# An antibody Fv against a Bifidobacteriaceae toxin

Target, a Bifidobacteriaceae toxin or one domain of it: MNIFPSALKHGITPEQSVYVVEHALKIYELDNDPLKLLYLGADDKGTLLEVIATQTKYGHTIIHSMKMRTQYKKLLNTKRR

Starting Fv: VH: EVQLQQSGAELVKPGASVKLSCTASGFPLDTLSIHWVKQRPEQGLEWIGRISAYSGKAKYDPKFQGKATITADTSSNTAYLQLSSLTSEDTAVYYCAREDDTLYWGQGTTLTVSS VL: DIVLTQSQKFMSTSVGDRVSVTCKASQNILGMLAWYQQKPGQSPKALIYSADLRESGVPDRFTGSGSGTDFTLTISNVQSEDLAEYFCQQTLKSRLTFGGGTKLEIK

The predicted pose of the binder on its target:
């Protein structure tokens, strides 16, 4: 899993971001050609993150990561169980 | 500190082509998408297309297929919008914008197509 | 296509007033809506992202709200410098779409 510098600007470590991509609670397709995905989930310490990855010449690459914003937290709870 | 600098105003004749530029500073062009947007009075904002500089792939609104060509040159950190077969309907302000948490806009380029 | 409708094309107000600009999406956009201010002769400036998050440097009198399909930009204590056009934009898809804009006039 590759990580661009843009994924570090909000203080989220590569390890946190990779964990969320691998254990996501929700995944949304934002775009295609190239594919762009939004991953919502918790890191290994329970911190809720939003992570965006897209296809690059290096494969799937994490390009954005930050603590989950309020609107996305609602998405985790909008479908009952 | 992150800026998009667009080329200067253009006055061109119908039937010609024009190539507008958008040079990024403060970030590598190949890590984000660059969008082009047309604005005319009374017509609002119209999305032309975008380029992913890391793949070189461009997507276009169907209205601009065949009219617009979007390219990027990562060595000069510059994106381009080429418009062909110009008509008076192409008279507008053209913006480039980089996508991040929201759009961050260049200053705009005024294109006037006049016989 | 995600269509954004700003039903009011023009609004008139006075300094100190509170005004609300609305934007309706043709489908659920998961709160992924931005608001822009464009003053005469200037490029658009981002005010709000993710429906309710204020951009850095934007005065707190600008407030975004809404979810699903119905979104509102509220300007409290309107100032003379708030004379501008206000656009919504969906950020869910990379194929961008914009609202038609609402011109705010100040008497």
């Amino acid at each position: 899993m590759n990580i661009f510098p843009s994924a570090l600007k909000h203080g989220i470590t590569p390890e946190q971001s990779v964990y969320v991509v691998e254990h996501a609670l929700k995944i949304y397709e934002l775009d295609n050609d190239p594919l762009k995905l939004l991953y919502l989930g918790a890191d290994d310490k329970g911190t809720l993150l939003e992570v965006i990855a897209t296809q690059t010449k290096y494969g799937h690459t994490i390009i954005h990561s930050m603590k989950m914003r309020t609107q996305y937290k609602k998405l985790l709870n909008t479908k009952r169980r | 500190e992150v800026q998009l600098q667009q080329s200067g105003a253009e006055l061109v004749k119908p039937g010609a082509s024009v190539k507008l530029s958008c040079t990024a500073s403060g970030f590598p062009l190949d890590t984000l998408s660059i969008h082009w947007v047309k604005q005319r009075p009374e017509q609002g904002l119209e999305w032309i297309g975008r380029i992913s500089a890391y793949s070189g792939k461009a997507k276009y609104d169907p209205k601009f297929q065949g009219k617009a060509t979007i390219t990027a040159d990562t060595s000069s950190n510059t994106a381009y919008l080429q418009l062909s077969s110009l008509t008076s309907e192409d008279t507008a302000v053209y913006y480039c914008a980089r996508e991040d948490d929201t759009l961050y806009w260049g200053q705009g380029t005024t294109l006037t197509v006049s016989s | 296509d995600i269509v954004l409708t700003q039903s009011q094309k023009f609004m008139s107000t006075s300094v100190g007033d509170r005004v609300s600009v609305t934007c309706k999406a043709s489908q659920n956009i998961l709160g992924m809506l931005a608001w822009y201010q464009q003053k005469p002769g200037q490029s658009p400036k981002a005010l709000i992202y993710s429906a309710d998050l204020r951009e850095s440097g934007v005065p707190d009198r600008f407030t975004g709200s809404g979810s699903g399909t119905d979104f509102t930009l509220t300007i409290s204590n309107v100032q003379s410098e708030d004379l501008a056009e206000y656009f919504c934009q969906q950020t869910l898809k990379s194929r961008l779409t914009f609202g038609g804009g609402t011109k705010l006039e100040i008497k």

The site includes a strand surface (Leu30, Ile52, Ile63, His64), helical residues (Lys9, Gln71, Tyr72) and loops (Phe4, Asp33, Lys57, Tyr58, Arg69). Antibody residues and substitutions are marked HC for heavy chain or LC for light chain; unmarked residues are the target's. Numbering is sequential along each chain.

Binding was never measured, and every structure and outcome here is a computed prediction. Each candidate is compared with the parent sequence, the best design up to that point.

## The heavy-chain loops and CDR-L3

The first candidate, HC Tyr54Gly/Ser55Thr with LC Leu92Arg, scores above the starting Fv and becomes the parent sequence. HC Tyr54 lay against Thr54 and Thr56; glycine instead makes a main-chain hydrogen bond with Lys57, perhaps because it allows a closer approach. HC Thr55, like the serine, only grazes the target. LC Arg92 reaches the Glu29 backbone, where leucine merely brushed Leu30. The individual contributions cannot be separated.

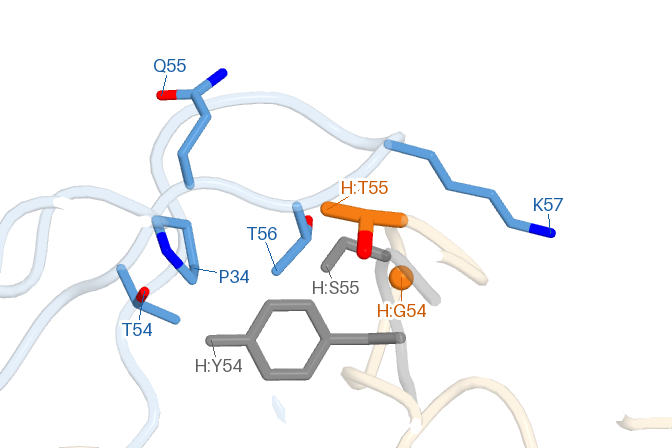
HC Tyr54Gly/Ser55Thr near Thr54, Thr56 and Lys57, with old side chains gray, new ones orange and target residues blue. Only one of the repeated predictions is pictured each time, with dashes for its possible hydrogen bonds; the text goes by what most predictions agree on, which may be fewer bonds.

HC Asp100Phe/Asp101Ile with LC Gly31Met is predicted to bind far worse and is dropped. Both HC aspartates paired with Lys9, and HC Asp101 also hydrogen-bonded to His10 and His64, while LC Gly31 skimmed Gln71. Removing both charges may be responsible, but the candidate has no reliable placement from which to read new contacts.

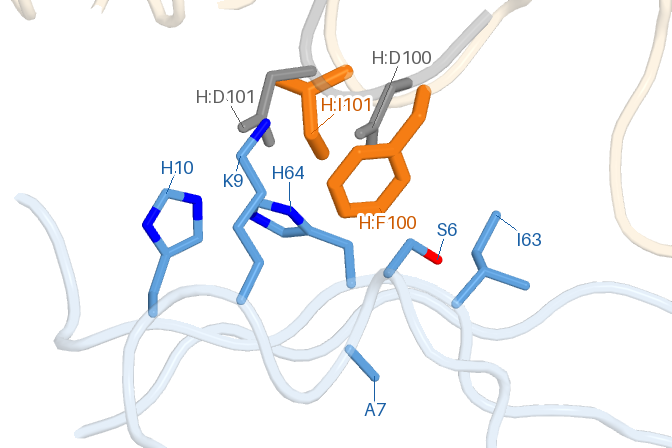
HC Asp100Phe/Asp101Ile overlaid on the parent's pose, near Lys9, His10 and His64.

HC Asp30Ser with LC Arg92Asn scores far below the parent sequence, which stays. The shorter LC Asn92 loses the bond to the Glu29 backbone. HC position 30 has only marginal contact either way, although neighbouring HC Thr31 leaves Phe4. These modest changes do not fully explain so large a fall.

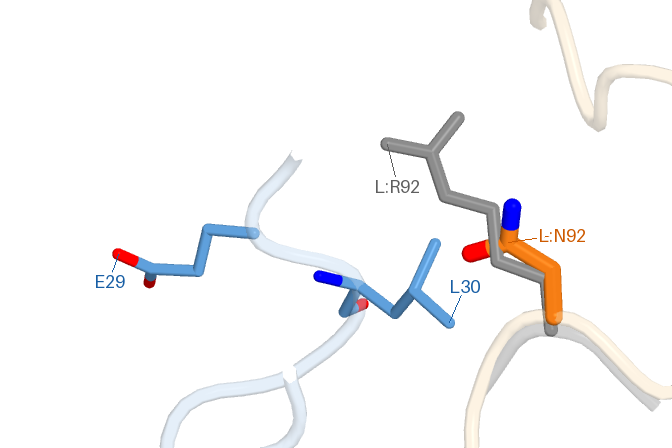
LC Arg92Asn beside Glu29 and Leu30.

## The light chain around Tyr72 and Leu30

LC Gly31Met/Lys93Arg is predicted to be helpful and is carried forward. Where glycine offered no side chain, LC Met31 lies along Arg69, Gln71 and Tyr72, and its backbone hydrogen-bonds to Tyr72. LC Arg93 turns a faint contact with Leu30 into a bond to its backbone and adds a salt bridge with Asp31. LC Met32 also meets Ile52. Together these gains apparently outweigh the CDR-H3 salt bridges lost at Lys9 and Lys36.

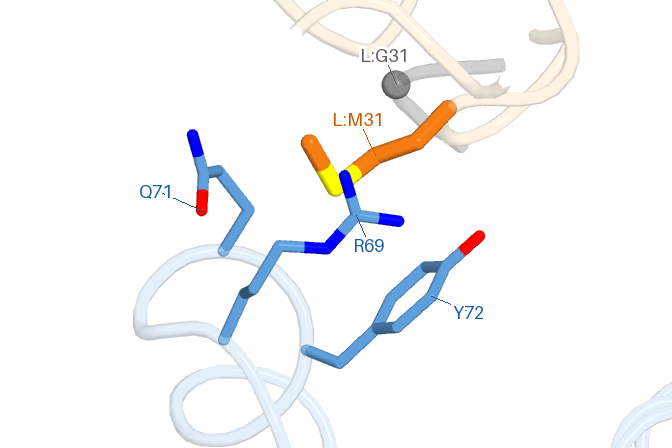
LC Gly31Met with Arg69, Gln71 and Tyr72.

LC Arg92Leu/Arg93Lys is predicted to be harmless but brings no gain, so both arginines remain. Leucine gives up the bonds to the Glu29 and Leu30 backbone, and lysine the Asp31 salt bridge. Both still rest against the strand, which suggests that the lost polar contacts add little here.

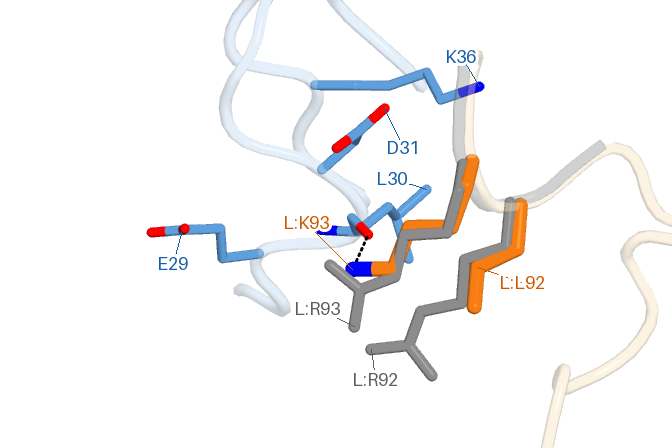
LC Arg92Leu/Arg93Lys along Glu29, Leu30, Asp31 and Lys36.

LC Met31Gly/Met32Gln is a poorer predicted binder and is set aside. Glycine gives up the close fit against Arg69, Gln71 and Tyr72. LC Gln32 keeps Leu30 and hydrogen-bonds to Tyr72, but leaves Ile52. A polar amide probably makes up poorly for the lost hydrophobic cover.

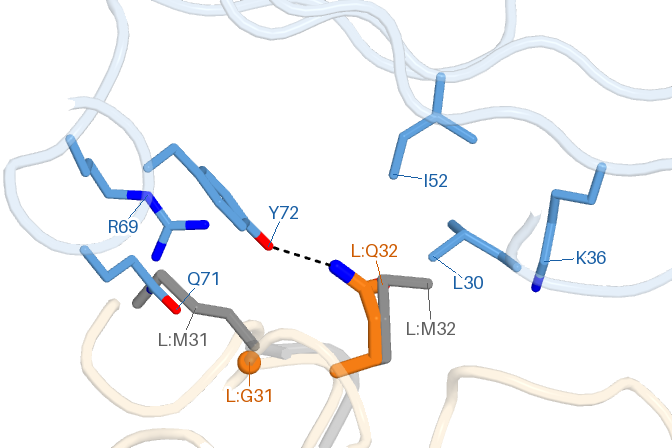
LC Met31Gly/Met32Gln among Leu30, Ile52, Gln71 and Tyr72.

The single substitution LC Leu30Ile is predicted to bind much more weakly and is not kept. Leucine touches both Tyr28 and Tyr72; isoleucine keeps only Tyr72, and the LC Met31 backbone loses its bond to that residue. The side chains are isomers, so shape is the likely cause: branching next to the main chain may shorten the reach and disturb the loop.

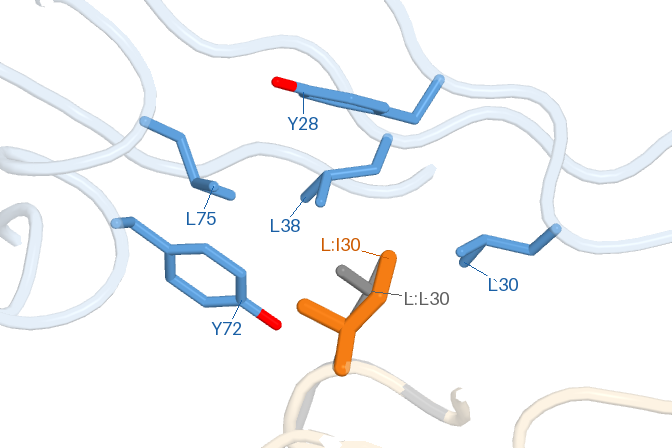
LC Leu30Ile near Tyr28 and Tyr72.

## The Lys57 loop and its partners

HC Thr31Asp is predicted to bind better and gives the new parent sequence. Threonine hardly reached Phe4 and Tyr58. Aspartate sits against both, hydrogen-bonds to Tyr58 and forms a salt bridge with Lys57. A carboxylate seems well matched to the neighbouring amine and hydroxyl, and the gain comes even though LC Arg93 loses its salt bridge with Asp31.

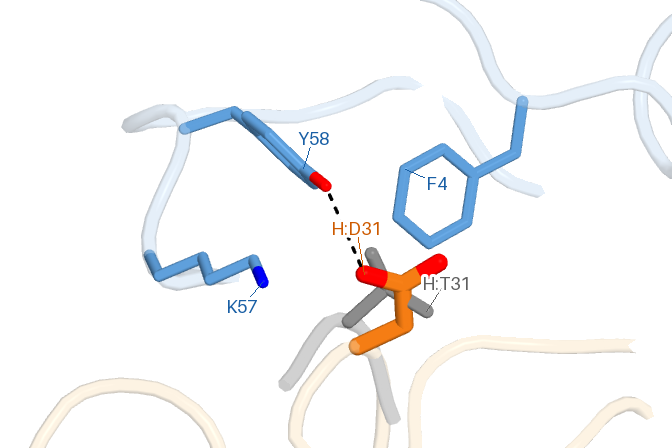
HC Thr31Asp with Phe4, Lys57 and Tyr58.

HC Gly54Lys with LC Met31Ile/Arg93Asn scores far below the parent sequence and is discarded. HC Lys54 meets Gln55, where glycine lightly touched Thr56 and Lys57. LC Ile31 loses Arg69 and the main-chain bond to Tyr72, and LC Asn93 loses the bond to the Leu30 backbone. A second branched residue in CDR-L1 is a plausible culprit, though any of the three could contribute.

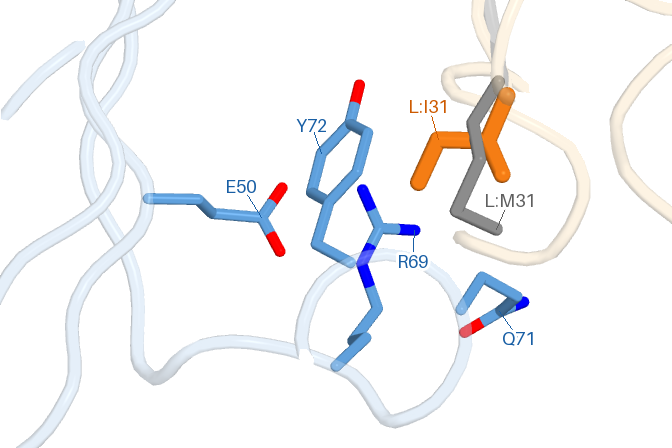
LC Met31Ile near Arg69, Gln71 and Tyr72.

## The surface around Ile52 and its rim

HC Leu32Tyr/Asp101Met is a better predicted binder and takes over as the parent sequence. HC Tyr32 keeps the leucine's contact with Phe4. HC Met101 exchanges a salt bridge with Lys9 for contact with Ile52, Ile63 and His64, a largely nonpolar patch that should suit a flexible thioether. Lys9 finds a new partner in LC Glu55, and HC Asp100 bonds to Ser6. Unlike the earlier CDR-H3 candidate, this one retains an aspartate there, though neither substitution is tested alone.

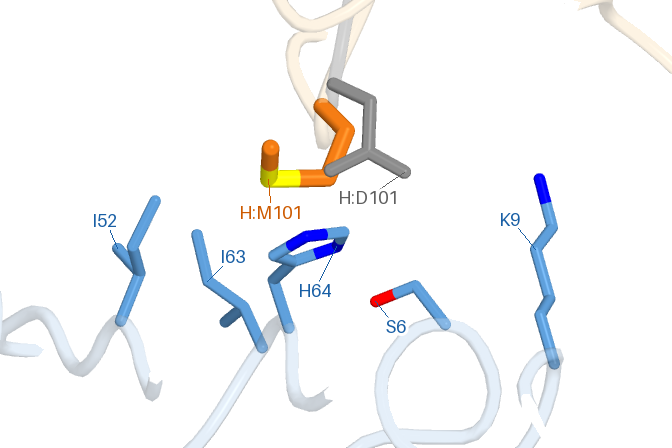
HC Asp101Met with Lys9, Ile52, Ile63 and His64.

LC Asp52Lys/Ser94Asn is predicted to be harmful and is not adopted. LC Asn94 keeps the serine's main-chain bond to Asp31 and adds bonds to Asn32, Pro34 and Lys36. However, the charge reversal at LC position 52 removes a salt bridge with Arg69, and the pairs of HC Arg50 with Asp33 and HC Glu99 with Lys36 also break. The new hydrogen bonds apparently fail to cover these losses.

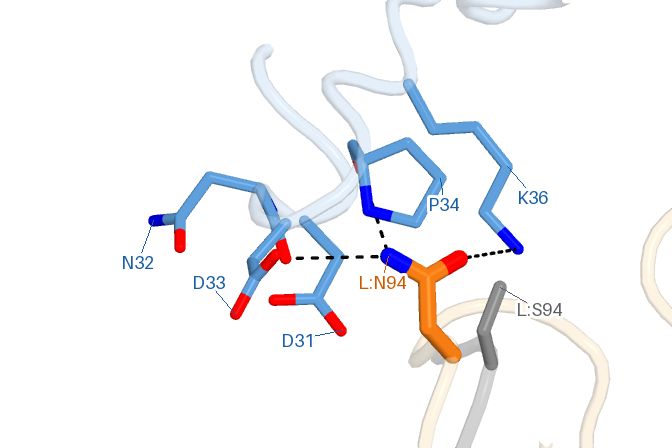
LC Ser94Asn beside Asp31, Asn32, Pro34 and Lys36.

With LC Ser50Arg, the Fv is predicted to bind far worse, so serine stays. The small hydroxyl hydrogen-bonded to Arg69. Arginine reaches Glu50, Ile52, His64 and Tyr72, but brings a positive charge close to Arg69, while HC Met101 loses Ile52 and HC Asp100 loses Ser6. Repulsion and crowding probably cost more than the added contacts return.

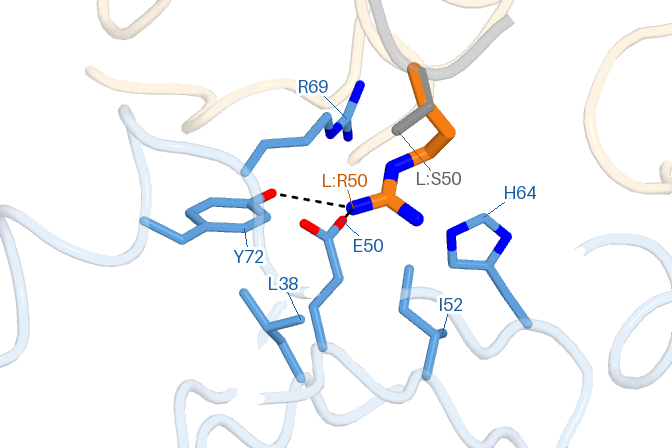
LC Ser50Arg among Glu50, Ile52, His64, Arg69 and Tyr72.

LC Met31Phe/Arg92Leu scores below the parent sequence and goes no further. The ring contacts Leu38, Ile52 and Tyr72, abandoning Arg69, Gln71 and the main-chain bond to Tyr72. LC Leu92 again loses the bonds to the Glu29 and Leu30 backbone. Because that leucine was tolerated alongside LC Lys93, the rigid phenylalanine is the likelier cause.

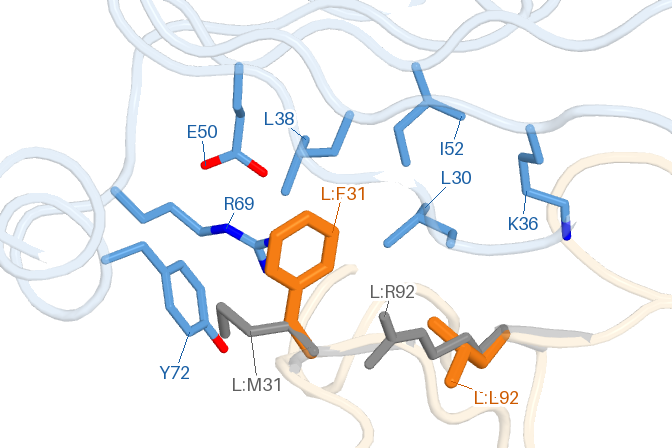
LC Met31Phe/Arg92Leu near Leu30, Leu38, Ile52, Arg69 and Tyr72.

## The target loops and the Glu29 strand

HC Asp31Trp with LC Arg92Glu scores about level with the parent sequence, which is retained. Tryptophan trades the polar bonds to Lys57 and Tyr58 for broad contact with Asn2, Phe4, Thr56 and Tyr58, and HC Asp30 shifts from Lys57 to Tyr58. LC Glu92 loses its hydrogen bonds but still touches Leu30. Aromatic contact may compensate for the lost charge pairing.

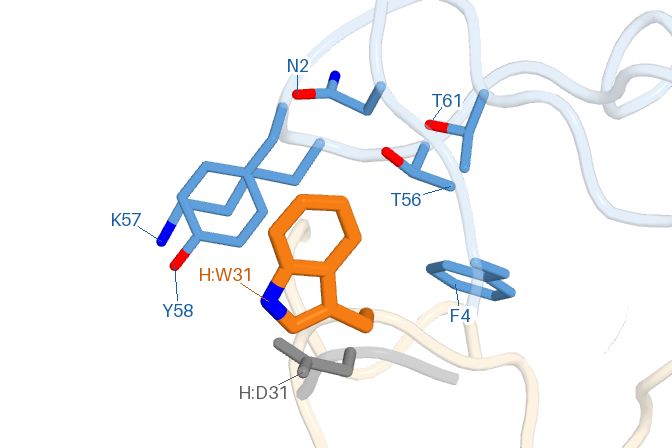
HC Asp31Trp with Asn2, Phe4, Thr56, Lys57 and Tyr58.

HC Arg50Phe is predicted to be harmless, without displacing the parent sequence. The salt bridge and backbone bond to Asp33 give way to a ring against Pro34, and HC Ala53 gains a main-chain bond with Lys57. Charged and nonpolar contacts appear to serve this loop about equally.

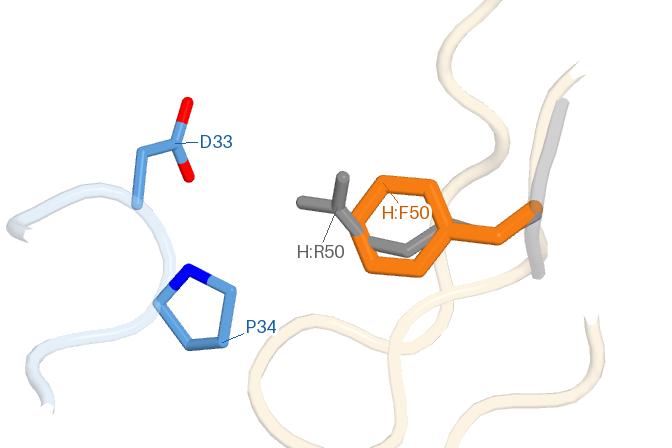
HC Arg50Phe beside Asp33 and Pro34.

LC Arg92Leu/Arg93Lys, now made on the current parent sequence, again scores about the same and is not taken up. Leucine loses the bonds to the Glu29 and Leu30 backbone but still touches Leu30, and lysine reproduces the arginine's contacts. Neither guanidinium group seems essential.

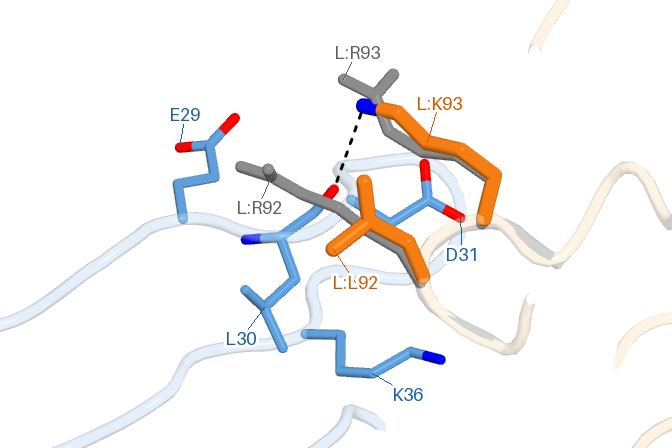
LC Arg92Leu/Arg93Lys with Glu29, Leu30, Asp31 and Lys36.

HC Asp30Ile with LC Thr91Ser is predicted to bind far more weakly and is rejected. Isoleucine still touches Lys57 but cannot form the salt bridge. LC Ser91 keeps the threonine's main-chain bond to Lys36, while LC Glu55 loses Lys9. Both candidates lacking HC Asp30 fare badly, which implicates it, although each carries a second substitution.

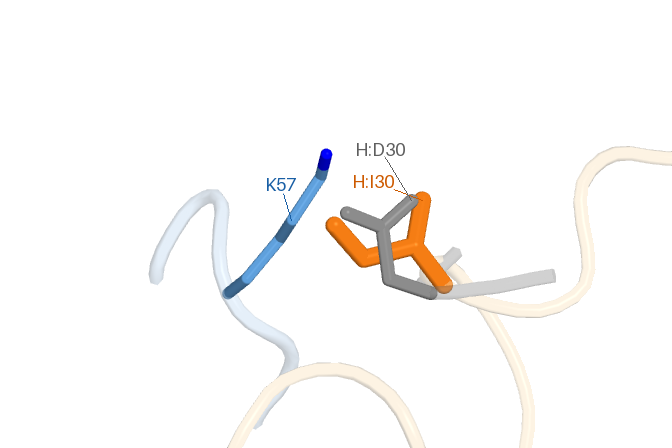
HC Asp30Ile beside Lys57.

## The assembled interface

The best design carries HC Thr31Asp/Leu32Tyr/Tyr54Gly/Ser55Thr/Asp101Met and LC Gly31Met/Leu92Arg/Lys93Arg. It is predicted to bind far more tightly than the starting Fv, with a confidently modelled interface.

Final Fv: VH: EVQLQQSGAELVKPGASVKLSCTASGFPLDDYSIHWVKQRPEQGLEWIGRISAGTGKAKYDPKFQGKATITADTSSNTAYLQLSSLTSEDTAVYYCAREDMTLYWGQGTTLTVSS VL: DIVLTQSQKFMSTSVGDRVSVTCKASQNILMMLAWYQQKPGQSPKALIYSADLRESGVPDRFTGSGSGTDFTLTISNVQSEDLAEYFCQQTRRSRLTFGGGTKLEIK

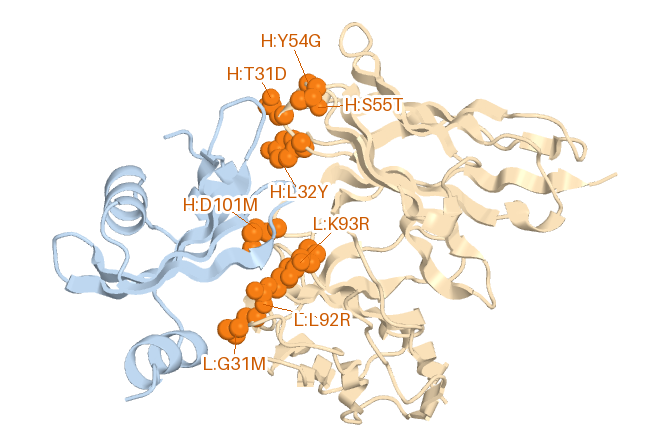
The final complex, with the target pale blue, the Fv pale orange and side chains that differ from the start as orange spheres.

## What the target asks of a binder

The predictions favor hydrophobic side chains of particular shapes over the strands and Tyr72: leucine at LC position 30, and flexible methionines at LC positions 31 and 32 and HC position 101. Of these, only the leucine is supported by a single substitution.

Around that patch they favor acidic partners for the basic residues: HC Asp30 and HC Asp31 at Lys57, LC Asp52 at Arg69, LC Glu55 at Lys9 and HC Glu99 at Lys36. Small residues accompany them, serine at LC position 50 and glycine at HC position 54. There is more latitude at HC position 50 and LC positions 92 and 93, and tryptophan may serve at HC position 31.

The predictions argue against isoleucine at LC position 30, glycine or branched or aromatic residues at LC position 31, positive charge beside Arg69, and replacing both CDR-H3 aspartates with hydrophobic residues. Added contacts appear to help only when they leave the neighbouring fit largely intact.